Engineer: The target is the Holliday junction resolvase RecU from Pelosinus, possibly just one domain of it, and the binder is a 65-residue minibinder.

Target sequence: MRYAHANRGKAFEESIIMVNEIYKARGKAIITKVPTEWIPIRQGGKIVSAKVENKSIVDFLGSYKGQSIAFDAKECLSSDRIRWAELKEHQQEFLDRHDKTGGISFVFVSFKGGRYFAVPWKVWEYGLDEWQAGGAASIHSKDFSPEWKVPQSLDYLPVVDRLFRKVG

Starting design: MKIEEQKKILKELLEKDYREFRRRFFRFLSWLLYRLSDKDKKEFDEVYKEFLEKAKEYYKRRKKK

The two are predicted to dock like this:
């Protein structure tokens, strides 16, 4: 009876990793999955299991056109809504500080039916602030901006260019 | 897109149909974020602050019911 949770939800992240390898091969960008840190759990000096240590960081980091890029991947296979809190507090803090230092910062969201969106961090931040003001804790995918939509190929950098474009 | 026209439309929509307001507002906010002059960045911050305060007022009224 093997530990099956490591195999679930990987399809979205694995697809992003494959797209990132294509970007690397074409010299377009270097964007990598942040390695999972494991902490061994010991009994009598023997490793008997492991747990994941989730530090203050997001799933993907890299460089694109000389600019730092960071994003977290969130998958919503069972719902057309995503809760703002799906982005954990340490991920929020990282993206906020990354954005304030000039980095491209967003949340990459997958919904059922092959629907994908790149949501700019500053817009996600507004959603969190609205929730704190008494608004909804979640947002329905039909309320996402069409400009955030990423094609089913997951070719997301053209969308990033549109959303984070600098004039000049 | 003219910022003042969009702000006027959004203020009317906020009271009339809050769901449609939110949908259009997130599009407008995203657009403001990426116009990318220092002037446009200041406008983004002002719009963010103004409409967050309006949202607070909206939800406060609903809680009293």
């Amino acid at each position: 009876m093997r530990y099956a949770h490591a195999n679930r939800g990987k399809a979205f992240e694995e697809s992003i990793i494959m797209v990132n390898e294509i970007y690397k091969a074409r010299g377009k960008a270097i964007i990598t999955k942040v390695p999972t840190e494991w902490i061994p759990i010991r009994q009598g000096g023997k490793i008997v299991s492991a747990k994941v240590e989730n530090k203050s960081i997001v799933d993907f980091l890299g460089s694109y056109k000389g600019q730092s890029i960071a994003f977290d991947a969130k998958e919503c296979l069972s719902s057309d809504r995503i809760r703002w809190a799906e982005l954990k507090e340490h991920q929020q803090e990282f993206l906020d500080r990354h954005d304030k230092t000039g980095g491209i910062s967003f949340v990459f969201v997958s919904f059922k039916g092959g629907r994908y969106f790149a949501v700019p961090w500053k817009v996600w931040e507004y959603g969190l602030d609205e929730w704190q003001a008494g608004g909804a804790a979640s947002i329905h995918s039909k309320d996402f901006s069409p400009e955030w939509k990423v094609p089913q190929s997951l070719d997301y950098l053209p969308v990033v260019d549109r959303l984070f474009r600098k004039v000049g | 897109m003219k910022i003042e026209e969009q702000k006027k439309i959004l203020k009317e929509l906020l009271e009339k149909d809050y769901r449609e307001f939110r949908r259009r507002f997130f599009r407008f906010l995203s657009w403001l974020l990426y116009r990318l002059s220092d002037k446009d960045k200041k406008e983004f911050d002002e719009v963010y602050k103004e409409f967050l305060e309006k949202a607070k007022e909206y939800y406060k009224r609903r809680k009293k019911k």

How does it sit?

Analyst: Every structure and outcome here comes from computation, with nothing measured experimentally. The binder uses its second and third helices and the loop between them. Its Phe26 nestles among the target's Trp84, Val123, Tyr126, Ile139 and Trp148, while its Phe25, Leu29, Tyr48 and Leu52 also meet Tyr126. Binder Arg22 forms a salt bridge with target Glu130, as Arg19 and Arg23 do with Asp143.

Engineer: The first round pairs L52Y and Y59N in the third helix. What happens?

Analyst: The predicted effect is strongly negative. Leu52 originally lies against the target's Tyr126 and Asp129, and Tyr59 against Glu130, Gly134 and Gly135. The variant cannot be placed reliably, so its contacts are unknown and neither substitution can be singled out. The starting design remains the running best.

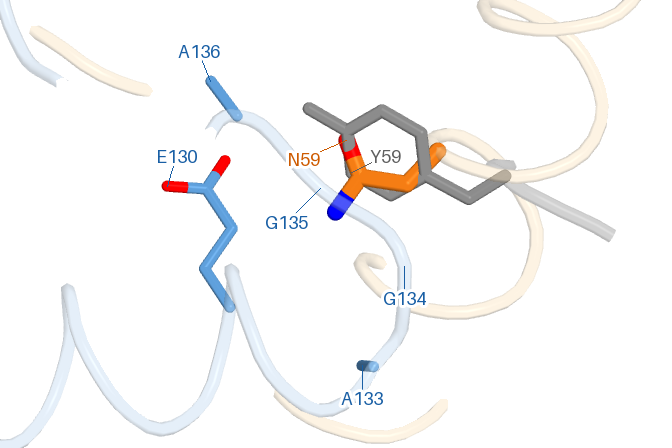
Y59N near target Glu130 and residues Ala133 to Ala136, with the old side chain gray, the new one orange and target residues blue. Only one of the repeated predictions is pictured each time, with dashes for its possible hydrogen bonds; only those that persist from model to model count as bonds in the text.

Engineer: What about K11R, in the first helix?

Analyst: It is far more likely to bind, by the model, and becomes the running best. Both side chains are positively charged and neither keeps steady contact with the target, so the contacts leave this gain unexplained.

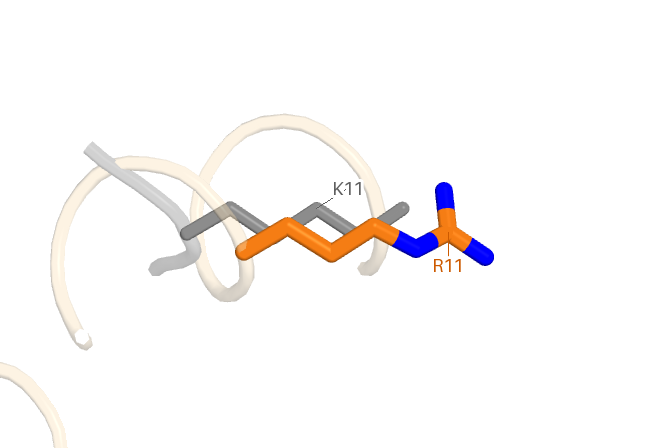
K11R, with no target residue close enough to be drawn.

Engineer: And L36D, in the loop?

Analyst: That is predicted to be advantageous and is carried forward. Leu36 only grazes the target's Arg165, whereas Asp36 rests against Lys166, though binder Arg27 loses touch with Pro146. A polar residue plausibly suits this charged edge better than a greasy one, but no salt bridge appears.

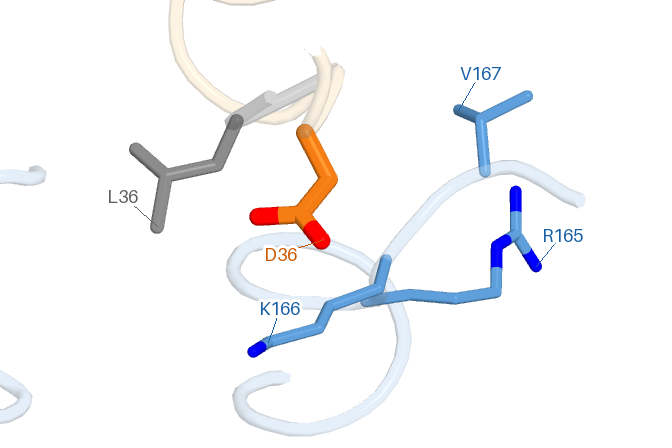
L36D beside target Arg165, Lys166 and Val167.

Engineer: How does L29M fare, in the second helix?

Analyst: The predicted effect is positive, so Met29 joins the running best. Like leucine, it lies against the target's Tyr126. Elsewhere, binder Asp36 picks up Arg165, while Phe26 loses Tyr126 and Leu33 loses Pro120. The longer, flexible methionine may fit this hydrophobic patch more comfortably, although the contacts show no clear gain.

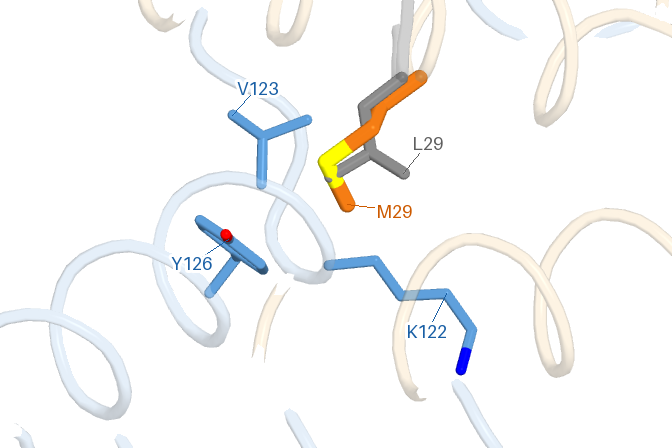
L29M beside target Lys122, Val123 and Tyr126.

Engineer: And M29S at the same position?

Analyst: It is predicted to be severely damaging, and Met29 stays. Serine gives up the target's Tyr126 and only brushes Val123. Binder Phe26 regains Tyr126, but Arg19 and Arg27 lose packing against Asp143 and Glu147. A small polar side chain probably leaves unfilled the space that leucine or methionine occupies.

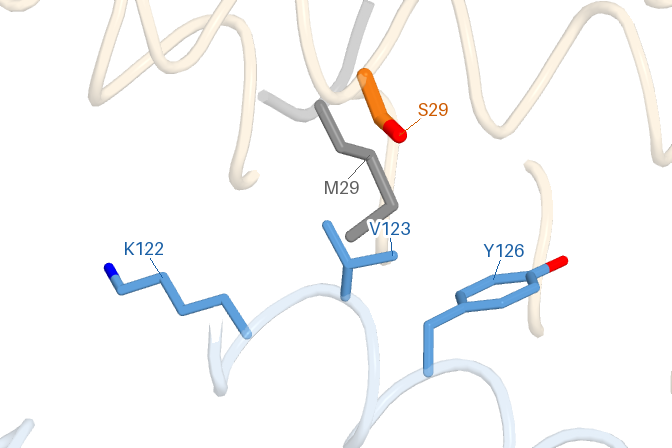
M29S beside target Lys122, Val123 and Tyr126.

Engineer: What does Y59H do?

Analyst: The predicted effect is neutral, so Tyr59 is retained. Both rings lie on the target's Gly134 and Gly135. Histidine adds a hydrogen bond to Glu130, and binder Met29 reaches Val123. An exposed hydrogen bond may bring little because water offers a similar partner.

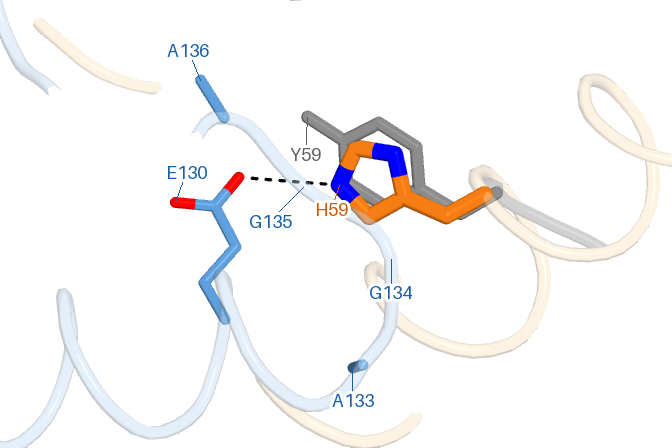
Y59H near target Glu130, Gly134 and Gly135.

Engineer: And R27Q, in the second helix?

Analyst: It is predicted to be tolerated, without displacing the running best. Arg27 spans the target's Ser145, Pro146 and Glu147, while the shorter, uncharged glutamine keeps only Pro146. The extra reach and charge seem dispensable.

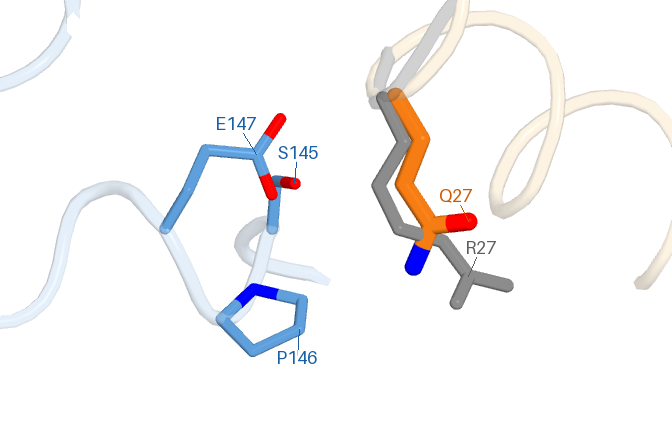
R27Q beside target Ser145, Pro146 and Glu147.

Engineer: What comes of combining R22H in the second helix with D36Q in the loop?

Analyst: The pair is less likely to bind, by the model, and is dropped. His22 still touches the target's Glu130, but a hydrogen bond replaces the salt bridge. Gln36 trades contact with Arg165 for a hydrogen bond to the Phe164 backbone. Binder Arg19 and Tyr34 also lose packing on Asp143 and Phe164. The missing charge pair is a plausible cause, but this round cannot separate the substitutions.

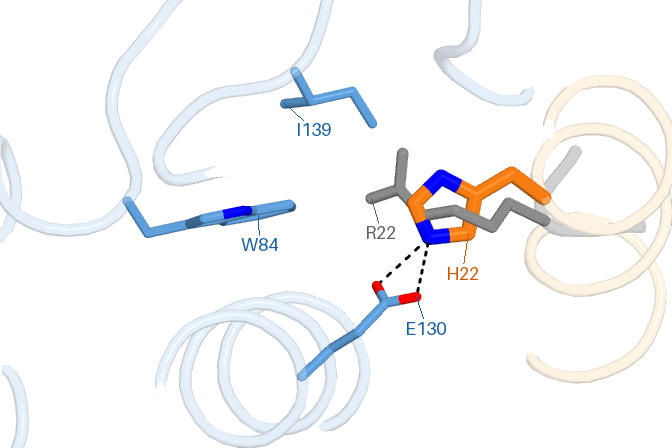
R22H near target Trp84, Glu130 and Ile139.

Engineer: How about L33P, near the end of the second helix?

Analyst: The predicted effect is negative, so Leu33 stays. Leucine leans on the target's Lys122, while proline has no steady partner. Binder Phe26 and Met29 gain contacts, but Arg19 and Arg23 lose packing on Asp143, and Tyr34 leaves Arg162. Proline lacks the backbone hydrogen that a helix relies on, so it may distort this stretch.

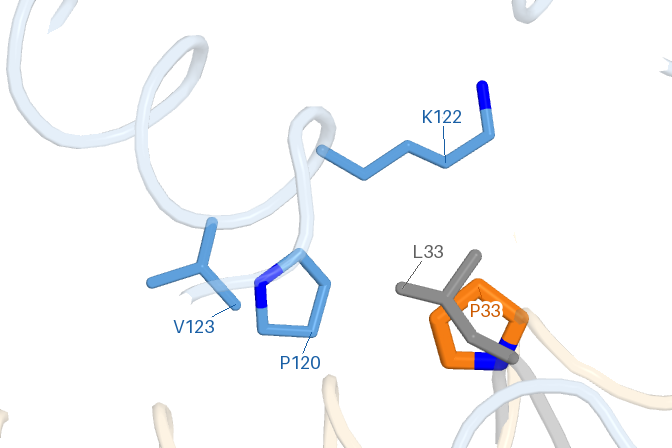
L33P near target Pro120, Lys122 and Val123.

Engineer: And R23L, earlier in that helix?

Analyst: The model predicts essentially no change, and Arg23 is kept. In the running best, arginine touches the target's Asp143 without a salt bridge, and leucine makes the same contact. Charge here appears optional.

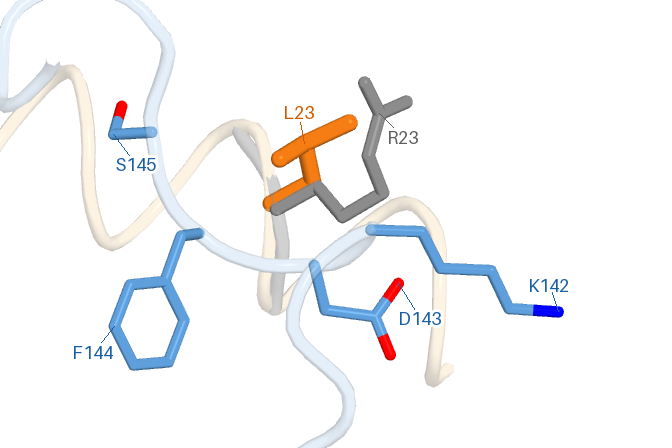
R23L beside target Lys142, Asp143, Phe144 and Ser145.

Engineer: What does D36Q do alone?

Analyst: It is predicted to be tolerated, with no gain to carry forward. Glutamine rests on the target's Arg165 as aspartate does, though binder Tyr34 loses Phe164. This points to R22H, alone or in combination, as the source of the earlier pair's setback.

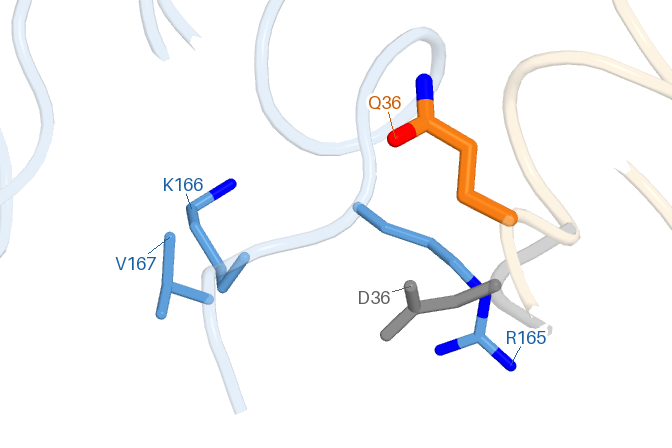
D36Q beside target Arg165, Lys166 and Val167.

Engineer: And D36S?

Analyst: Its predicted effect is neutral too, leaving Asp36 in place. Serine also keeps the contact with the target's Arg165. Since aspartate, glutamine and serine fare alike, the earlier gain probably reflects replacing leucine with something polar more than adding negative charge.

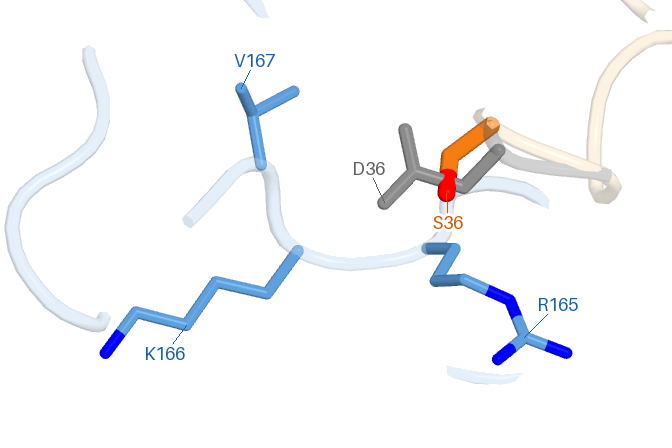
D36S beside target Arg165, Lys166 and Val167.

Engineer: What about L33A together with Y59L?

Analyst: This pair is predicted to be advantageous and becomes the running best. Ala33 still touches the target's Lys122, while Leu59 keeps Gly135 but leaves Gly134. Binder Met29 reaches Val123, Ser30 gains a backbone hydrogen bond to Lys166, and Tyr34 hydrogen-bonds to Asp99. Contacts from Tyr34 to Arg162 and Asp36 to Arg165 disappear. Small, helix-friendly alanine may let its neighbours settle, but the credit belongs to the pair.

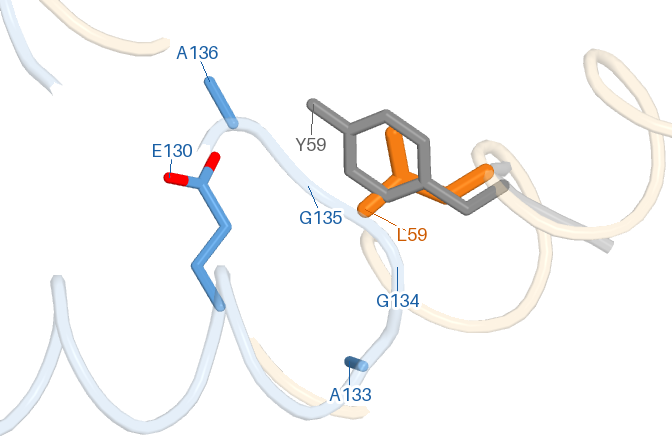
Y59L near target Glu130, Gly134 and Gly135.

Engineer: How does L52F fare, in the third helix?

Analyst: It is about as likely to bind, by the model, so Leu52 stays. Phenylalanine keeps leucine's contacts with the target's Tyr126 and Asp129 and adds Ala133. Binder Leu59 also gains Ala133, while Lys63 loses Gly134. There seems to be room for a ring, but no reward.

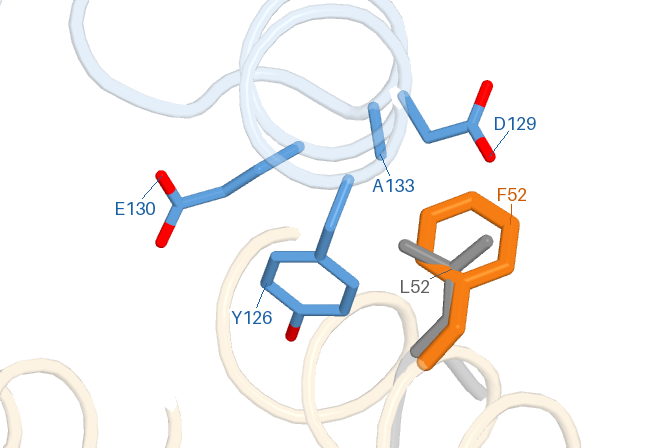
L52F near target Tyr126, Asp129, Glu130 and Ala133.

Engineer: And F44A, in the same helix?

Analyst: It is predicted to be tolerated, and the running best is unchanged. Alanine loses phenylalanine's contact with the target's Lys122, but binder Met29 and Tyr48 take up that residue, perhaps compensating. Met29 leaves Val123 and Tyr126, so its exact partners seem flexible. At target Lys166, Ser30's backbone hydrogen bond goes and Asp36 makes contact.

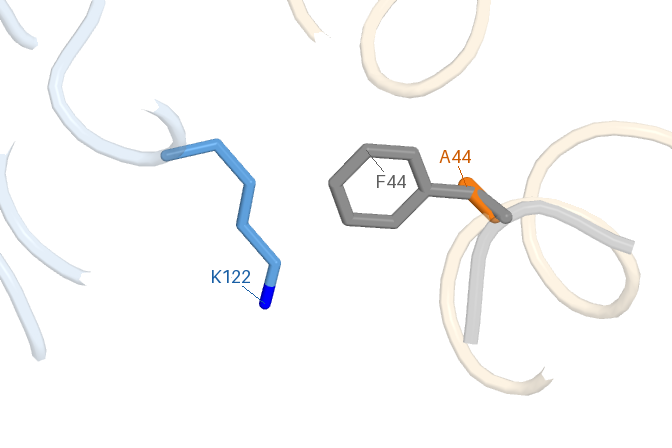
F44A beside target Lys122.

Engineer: What about R19K in the second helix with D40E in the third?

Analyst: The predicted effect is neutral, and neither is carried forward. Lys19 loses arginine's packing and salt bridge with the target's Asp143 while staying near the like-charged Lys142, which may limit that bridge's value. Neither Asp40 nor Glu40 steadily touches the target.

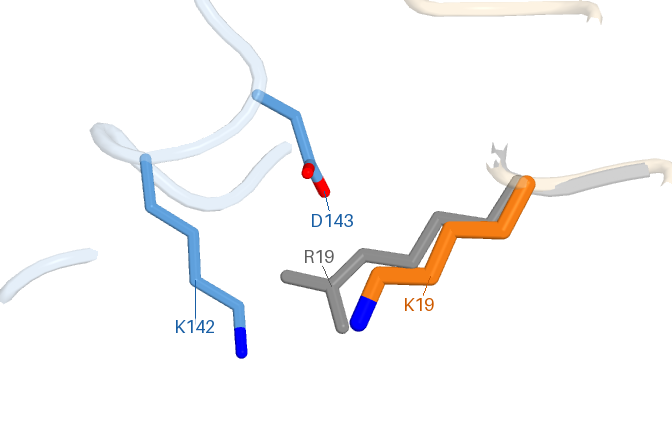
R19K beside target Lys142 and Asp143.

Engineer: Which design is best overall?

Analyst: The one carrying K11R, L29M, L33A, L36D and Y59L. It is far more likely to bind than the starting design, by the model, and its interface is predicted with confidence.

Final design: MKIEEQKKILRELLEKDYREFRRRFFRFMSWLAYRDSDKDKKEFDEVYKEFLEKAKEYLKRRKKK

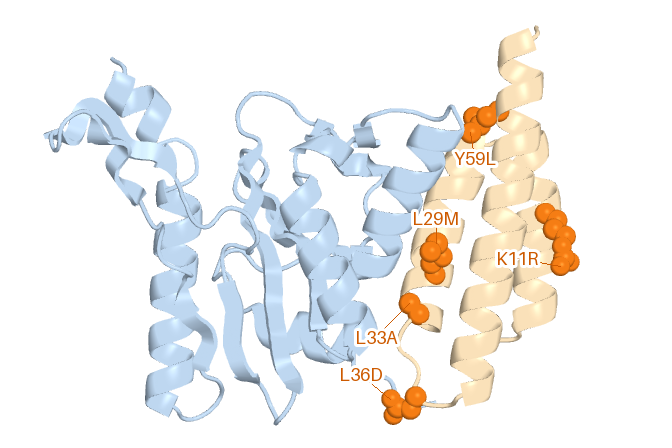
The whole final complex, with the target pale blue, the binder pale orange and side chains that differ from the start as orange spheres.

Engineer: So what does this target want from a binder?

Analyst: The predictions favor a hydrophobic centre with a polar rim. Binder Phe25, Phe26, Met29 and Leu52 cover the patch around the target's Tyr126, with Phe26 reaching Trp84 and Trp148. Around them, binder Tyr18 and Arg22 engage Glu130, Ser30 bonds to Trp148, Tyr34 to Asp99 and Tyr48 to Asp129. Of these, only positions 22, 29 and 52 are varied, so the rest are supported by modelled contacts alone.

The predictions prefer a long hydrophobic side chain at binder position 29, a polar one at 36, Ala33 together with Leu59, and Arg11 for reasons unclear. Position 52 accepts leucine or phenylalanine, Arg22 is probably worth keeping, and 19, 23, 27 and 44 tolerate the changes tried. They argue against serine at 29, proline at 33, and the pairings of Tyr52 with Asn59 and His22 with Gln36.